The target is bS16 from Leptospira, a protein of the small ribosomal subunit. The site is mostly a surface of β-strands, with neighboring loops and the edge of a helix, and it mixes hydrophobic, histidine and charged side chains.

Target sequence: MVKIRLQRTGAKNNPHYRVVAADARSPRDGKFIDILGHYHPAEVKSQTVLDKEKILGWLSKGAQPTGTVLNLIKHEGIWAEYKQSLKK

The binder is a nanobody, numbered sequentially along its chain. Starting sequence: QVQLVETGGGLVQPGGSLRLSCAASGFSFRLYEMGWARQVPGKGLEWVSYIDYRGNTKYQDSVKGRFTISRDNAKSTVYLQMNSLKPEDTAVYYCATGLDFRGGKPEFDSWGQGTQVTVSS

A model of the two together, with the target as the first chain:
């Protein structure tokens, strides 16, 4: 099963996260399949950058976003677009 | 599958310039940190420069002011402009991605096949 989750990459005092597709069995901060975005909670501008097309692709394949990632994709409008695609 | 292909190496005289290119495929290039490392004959692999997804750059001290890294997200390509080349810059240059800073120095997950740069009279 593939999860869409955060992987920490920043220094201790400056948290940076990748949004990644990863096998659910992989350690949280271990190997990943692909980078789908970035999240910088301490930034004033551009805290979140997401690849909408790749995220929609993974969601359509059954990938499960974690709670934090789900909030990010909702705020960026991607979750609404995904739900709309299901009405087809 | 991450694929990185370096081009632009060659033989150049000291003081000369070369521009390396790295064509990337198999991943969302615009979201990946990209960089260059080099294998100097008789020495280990050392990082040269990197550029993050927002365009921020860093350079090893020995190349600052002479080398410029850049990226073109529309072409999925990263460049290294090398000016004022010295014999000490002779190495195989590798394009790299998957940058990890948790160890205090840049570490890359994936590399290309490399391109030879030779700076000699």
């Amino acid at each position: 099963m593939v999860k869409i989750r955060l992987q920490r990459t920043g220094a201790k005092n400056n948290p940076h996260y990748r949004v990644v597709a990863a096998d659910a069995r992989s350690p949280r901060d271990g190997k990943f399949i692909d980078i789908l975005g970035h999240y910088h909670p301490a930034e004033v501008k551009s805290q979140t950058v997401l690849d909408k097309e790749k995220i929609l692709g993974w969601l359509s394949k059954g990938a499960q976003p974690t709670g934090t990632v789900l909030n990010l994709i909702k705020h960026e409008g991607i979750w609404a677009e995904y739900k709309q695609s299901l009405k087809k | 599958q991450v694929q990185l292909v370096e081009t632009g190496g060659g033989l150049v005289q000291p003081g000369g310039s070369l521009r390396l290119s790295c064509a990337a495929s198999g991943f969302s290039f615009r979201l990946y940190e990209m960089g260059w490392a080099r294998q100097v004959p008789g020495k280990g692999l050392e990082w040269v420069s990197y550029i993050d997804y927002r365009g921020n750059t860093k350079y090893q001290d020995s190349v600052k002011g002479r080398f410029t890294i850049s990226r073109d997200n529309a072409k999925s390509t990263v460049y290294l402009q090398m000016n004022s080349l010295k014999p000490e810059d002779t190495a195989v240059y590798y394009c790299a991605t998957g940058l990890d800073f948790r160890g205090g120095k840049p570490e890359f997950d994936s590399w290309g096949q490399g391109t030879q740069v030779t700076v000699s009279s």

All structures and binding changes described here are computational predictions, not experimental observations. Each mutant is built on the running best and compared with it.

R30P changes a CDR1 arginine that hydrogen-bonds to the backbone of target L50. The mutant is predicted to bind about as tightly as the starting design, which remains the running best. P30 makes no lasting contact, while binder R54 gains a hydrogen bond to the backbone of target S46. The arginine's bond may be worth little, or the new one may offset its loss.

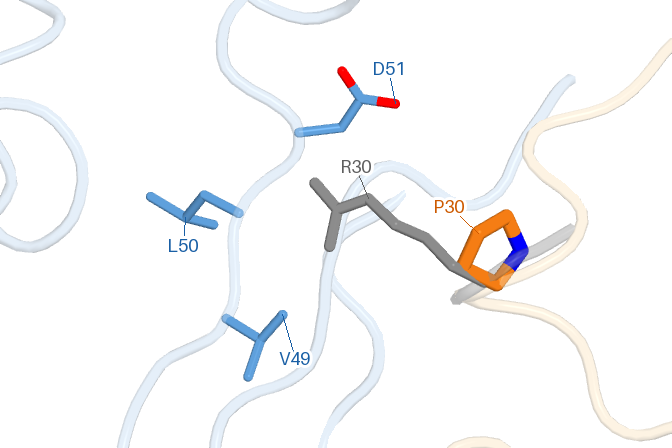
R30P near target V49, L50 and D51, with the old side chain in gray, the new one in orange and target residues in blue. Dashes in these pictures mark polar contacts in a single prediction; only those that persist from model to model count as bonds in the text.

Y53N and R102H come together. In CDR2, Y53 packs against target H38 and H40 and hydrogen-bonds to H40; in CDR3, R102 only grazes target R8. In this model, the pair appears to leave the binder worse at binding and is dropped. No reliable pose emerges. Losing the aromatic ring is a plausible cause, but the two mutations cannot be separated.

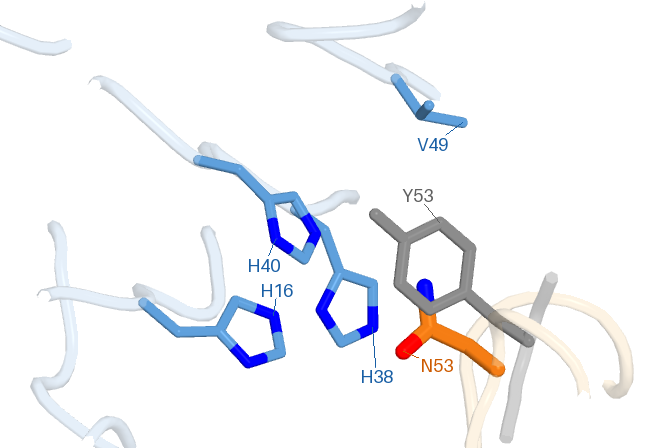
Y53N beside target H16, H38, H40 and V49.

Y53D replaces the same tyrosine, alongside G98W at a CDR3 glycine that lightly touches target R18. The change is predicted to hurt binding and is not kept. The binder's placement is uncertain. Aspartate may cover the histidines poorly, or tryptophan may not fit where glycine sits.

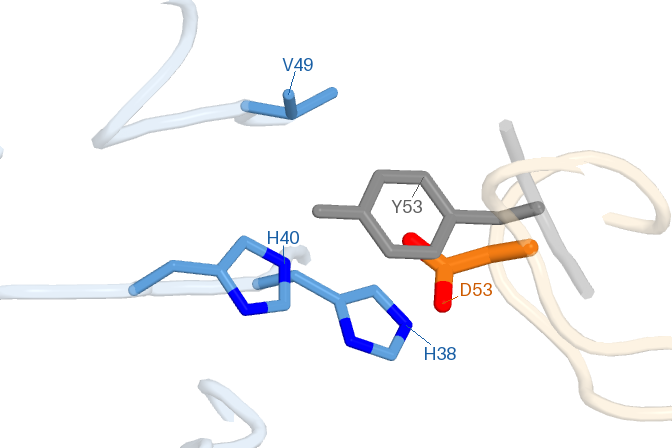
Y53D beside target H38, H40 and V49.

R30Y again replaces the arginine that bonds to the target's L50 backbone. This CDR1 mutation favors binding in the model and becomes the running best. Y30 packs against target D51 and hydrogen-bonds to it, while binder S28 gives up its own bond to D51. Tyrosine probably suits this spot because it offers both a broad ring and a hydroxyl donor for the carboxylate.

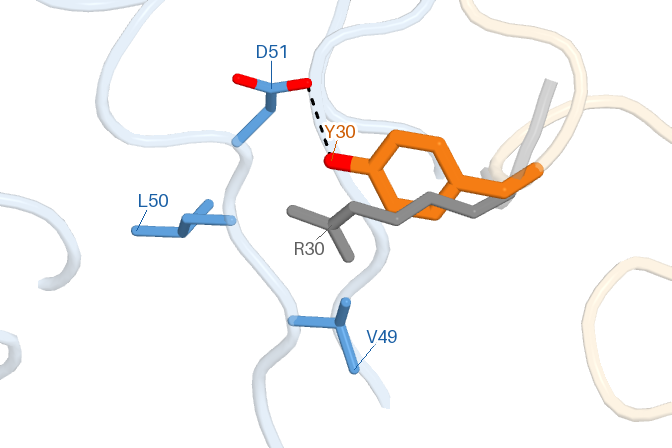
R30Y beside target V49, L50 and D51.

Y32G and R54W alter CDR1 and CDR2. Y32 packs on target F32 and I35 and hydrogen-bonds to D34 and the I35 backbone. R54 packs on target H40, hydrogen-bonds to it and to the S46 backbone, and forms a salt bridge with E43. The mutant is predicted to bind far less tightly than the running best and is discarded. It has no dependable pose. Glycine removes a ring and tryptophan a positive charge, and either could be responsible.

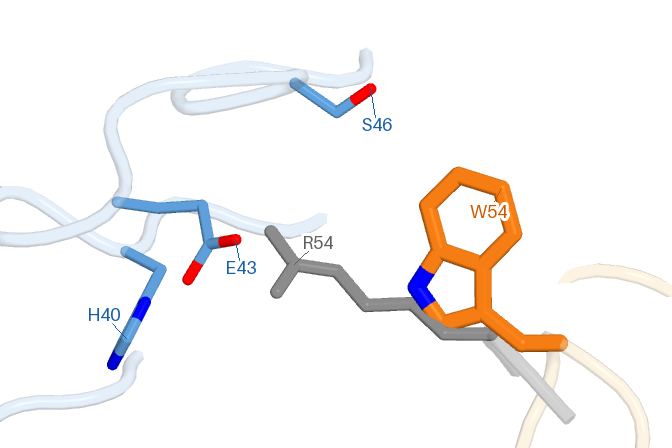
R54W beside target H40, E43 and S46.

Y53S, on its own, replaces the tyrosine lying against target H38 and H40. In this model, it appears to leave the binder much worse at binding, so Y53 stays. The complex cannot be placed with confidence. Serine retains a hydroxyl but has neither the ring nor the reach, which suggests that a hydroxyl alone is not enough.

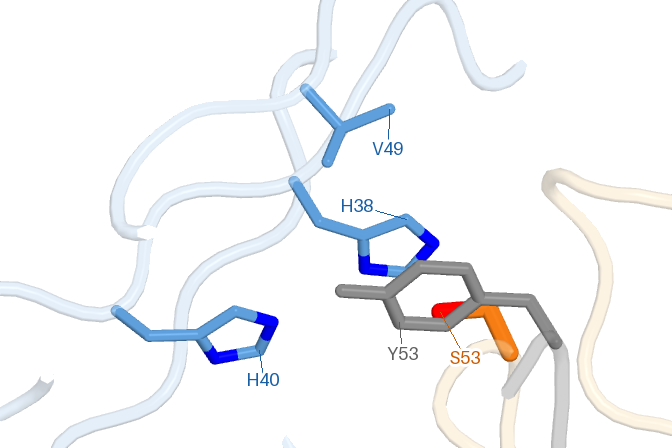
Y53S beside target H38, H40 and V49.

R54P changes the arginine that contacts target H40, E43 and S46. The change is predicted to hurt binding, and R54 is retained. No trustworthy pose is found. Proline cannot pair with E43 and also restricts the loop backbone, so charge, shape or both may explain the result.

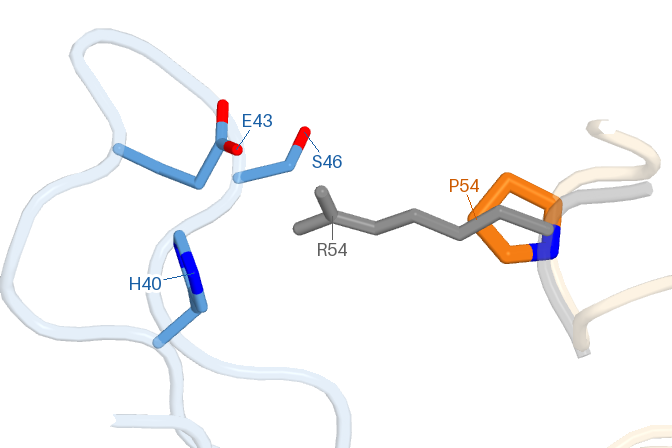
R54P beside target H40, E43 and S46.

S28T changes a CDR1 serine that hydrogen-bonds to target K54, and F101I a CDR3 phenylalanine that brushes target T9. Together they favor binding in the model and give the new running best. T28 bonds to target D34 instead, through both backbone and side chain, and binder R102 gains a salt bridge with target D29. I101 still only brushes T9. The new polar contacts may account for the gain, though neither mutation is tested alone.

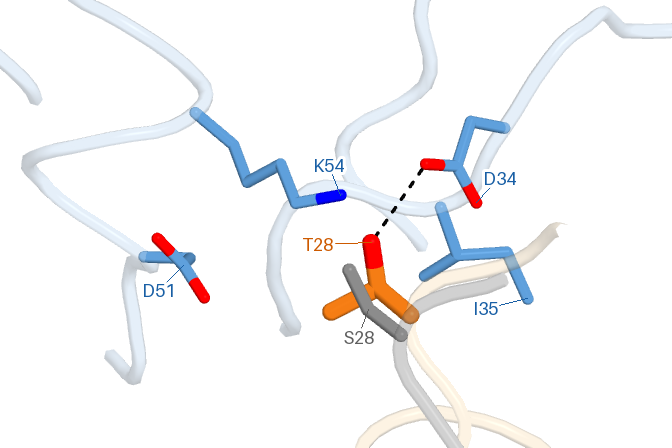
S28T among target D34, I35, D51 and K54.

L99P alters a CDR3 leucine whose backbone hydrogen-bonds to target R18. The mutant is predicted to bind less tightly than the running best and is set aside. P99 keeps that backbone bond, so the contacts do not explain the loss.

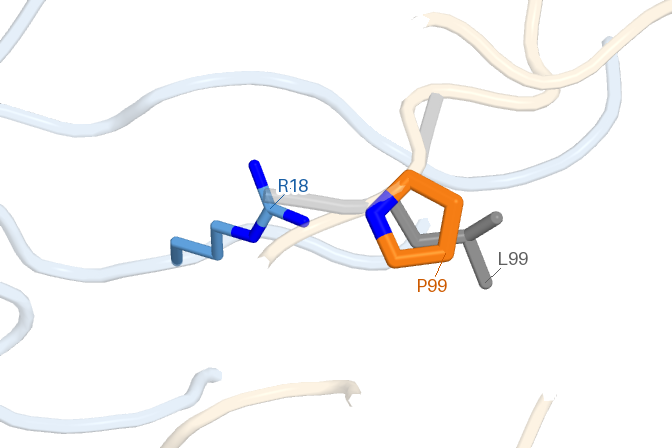
L99P beside target R18.

Y32Q and E33P change adjacent CDR1 residues: the tyrosine against target F32, D34 and I35, and a glutamate that forms a salt bridge with target R18. In this model, they appear to leave the binder far worse at binding, and neither is kept. The pose is unresolved. Lost ring packing, lost charge and a proline in the loop are all possible causes.

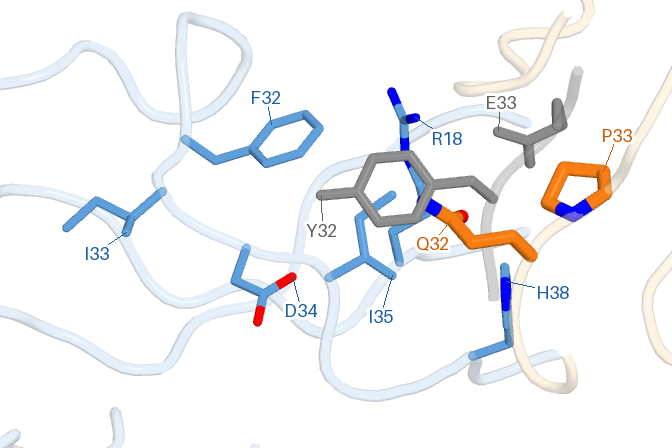
Y32Q and E33P near target R18, F32, I33, D34, I35 and H38.

E33D and G98A both lie by target R18, which the glutamate pairs with and the glycine just touches. The change is predicted to help binding, and both mutations join the running best. D33 keeps the salt bridge, A98 remains a light contact, and binder L99 now packs on target F32. Meanwhile, binder Y53 loses its packing on target H40, R54 its bond to S46, and R102 its bridge to D29. A shorter acid and a less flexible CDR3 may seat the binder better around R18, but their shares are unknown.

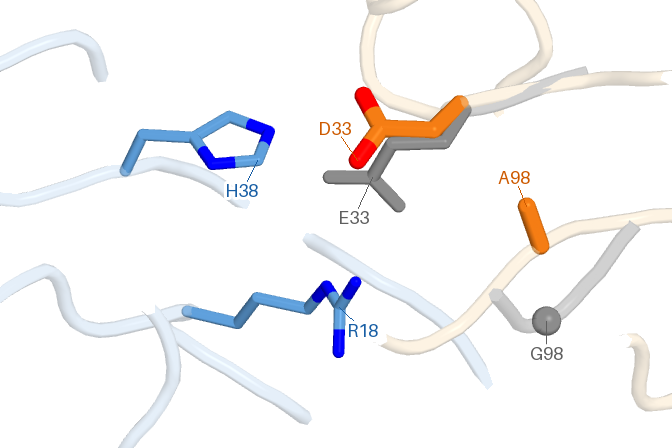
E33D and G98A near target R18 and H38.

Y30T replaces the tyrosine that packs on and hydrogen-bonds to target D51. This mutation strongly disfavors binding in the model and is not carried forward. T30 holds no stable contact, and binder T28 leaves target D34 to bond with D51. Threonine is probably too short to stand in for tyrosine, and the shift at T28 may add to the cost.

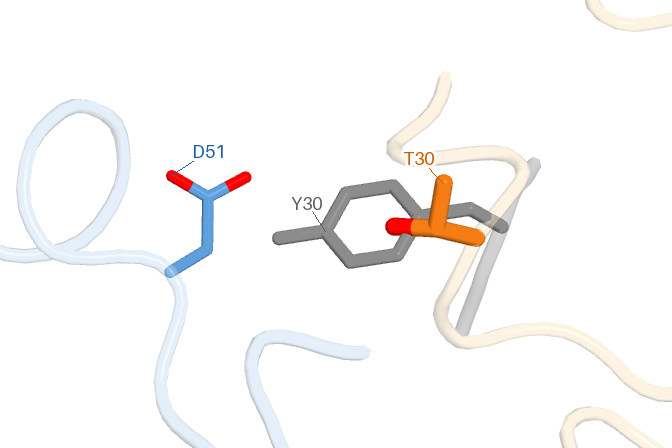
Y30T beside target D51.

Y32N changes the tyrosine against target F32, D34 and I35, while D100Q changes a CDR3 aspartate that skims target T9, G10 and R18. The mutant is predicted to bind much less tightly than the running best and is dropped. N32 only grazes D34 and I35, and Q100 only R18. Hydrogen bonds appear from binder T28 to the target's I35 backbone, from R54 to H40, and from the A98 backbone to R18. They apparently cannot make up for the missing tyrosine, although D100Q may also contribute.

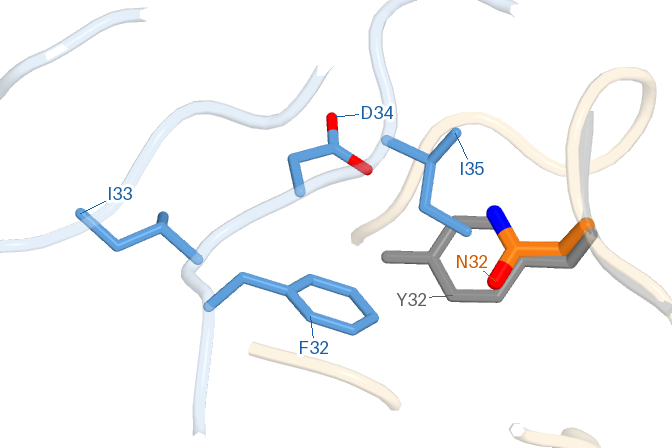
Y32N beside target F32, I33, D34 and I35.

L31I and D33S both lie in CDR1. L31 packs on target I35, L36 and H38 and makes a backbone hydrogen bond to H38, while D33 pairs with target R18. In this model, the mutations appear to leave the binder far worse at binding, so the running best stands. No convincing pose results. Isoleucine's branch near the backbone may spoil the fit, and serine cannot form the salt bridge; either could suffice.

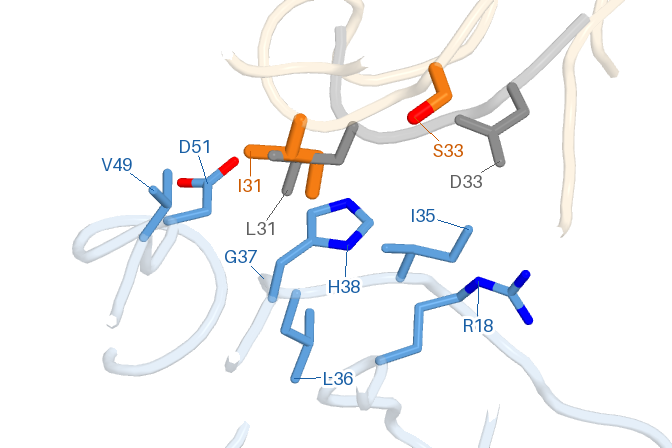
L31I and D33S near target R18, I35, L36, G37, H38, V49 and D51.

T28Q and Y30H replace the CDR1 residues that bond to target D34 and D51, respectively. The change is predicted to hurt binding severely and is discarded. The binding arrangement is uncertain. Glutamine may be too long for threonine's place, or histidine too short for tyrosine's.

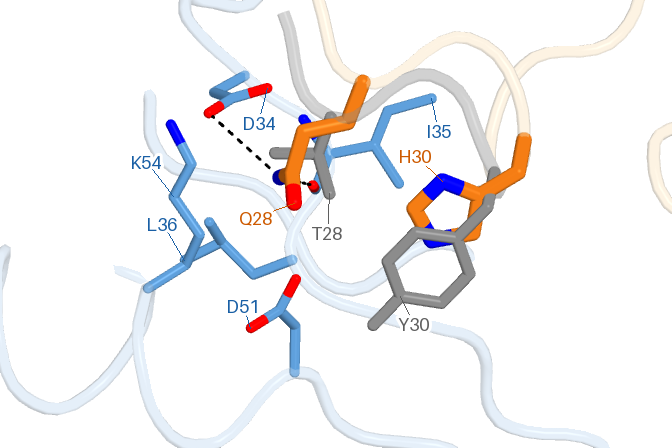
T28Q and Y30H near target D34, I35, L36, D51 and K54.

Y53I changes the tyrosine that now packs on target H38 and hydrogen-bonds to H40. This CDR2 mutation strongly disfavors binding in the model, and Y53 stays. The binder has no well-defined placement. Together with Y53S, this suggests that neither hydrophobic bulk nor a small polar group replaces a ring bearing a hydroxyl.

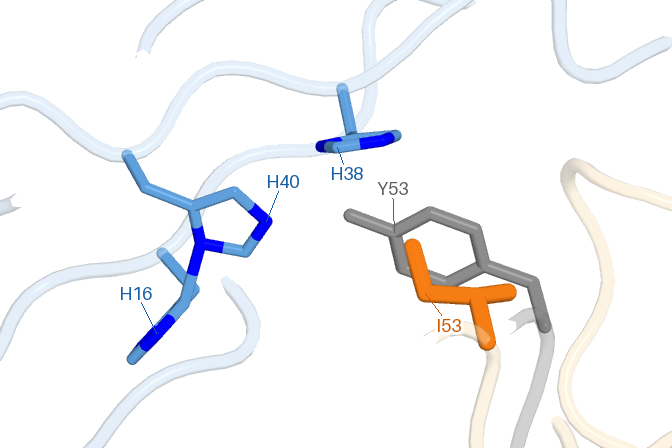
Y53I beside target H16, H38 and H40.

The best design overall carries S28T, R30Y, E33D, G98A and F101I. It is predicted to bind far better than the starting design, with a confidently modelled interface.

Final sequence: QVQLVETGGGLVQPGGSLRLSCAASGFTFYLYDMGWARQVPGKGLEWVSYIDYRGNTKYQDSVKGRFTISRDNAKSTVYLQMNSLKPEDTAVYYCATALDIRGGKPEFDSWGQGTQVTVSS

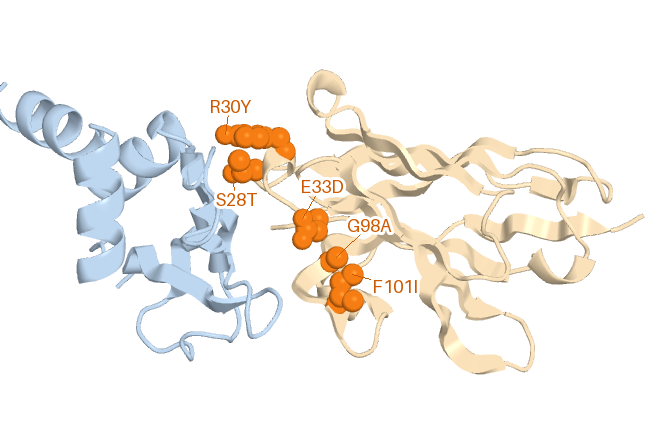
The whole final complex, with the target in pale blue, the binder in pale orange and side chains that differ from the start as orange spheres.

The predictions favor a binder whose CDR1 lies along the target's strand residues, with CDR2 covering the histidines. The clearest preferences, each supported by single mutations, are tyrosine at binder position 30 against target D51, tyrosine at 53 against H38 and H40, and arginine over proline at 54, opposite E43. Leucine also fares better than proline at 99, near target R18 and F32.

Paired mutations give less certain support for threonine at binder position 28 by target D34, leucine at 31 on I35, L36 and H38, tyrosine at 32 on F32 and I35, and an acid at 33 facing R18. The best design uses aspartate there, with a small alanine at 98. The predictions argue against shrinking the interface tyrosines, removing the charges that face target R18 and E43, and placing proline at binder position 54 or 99.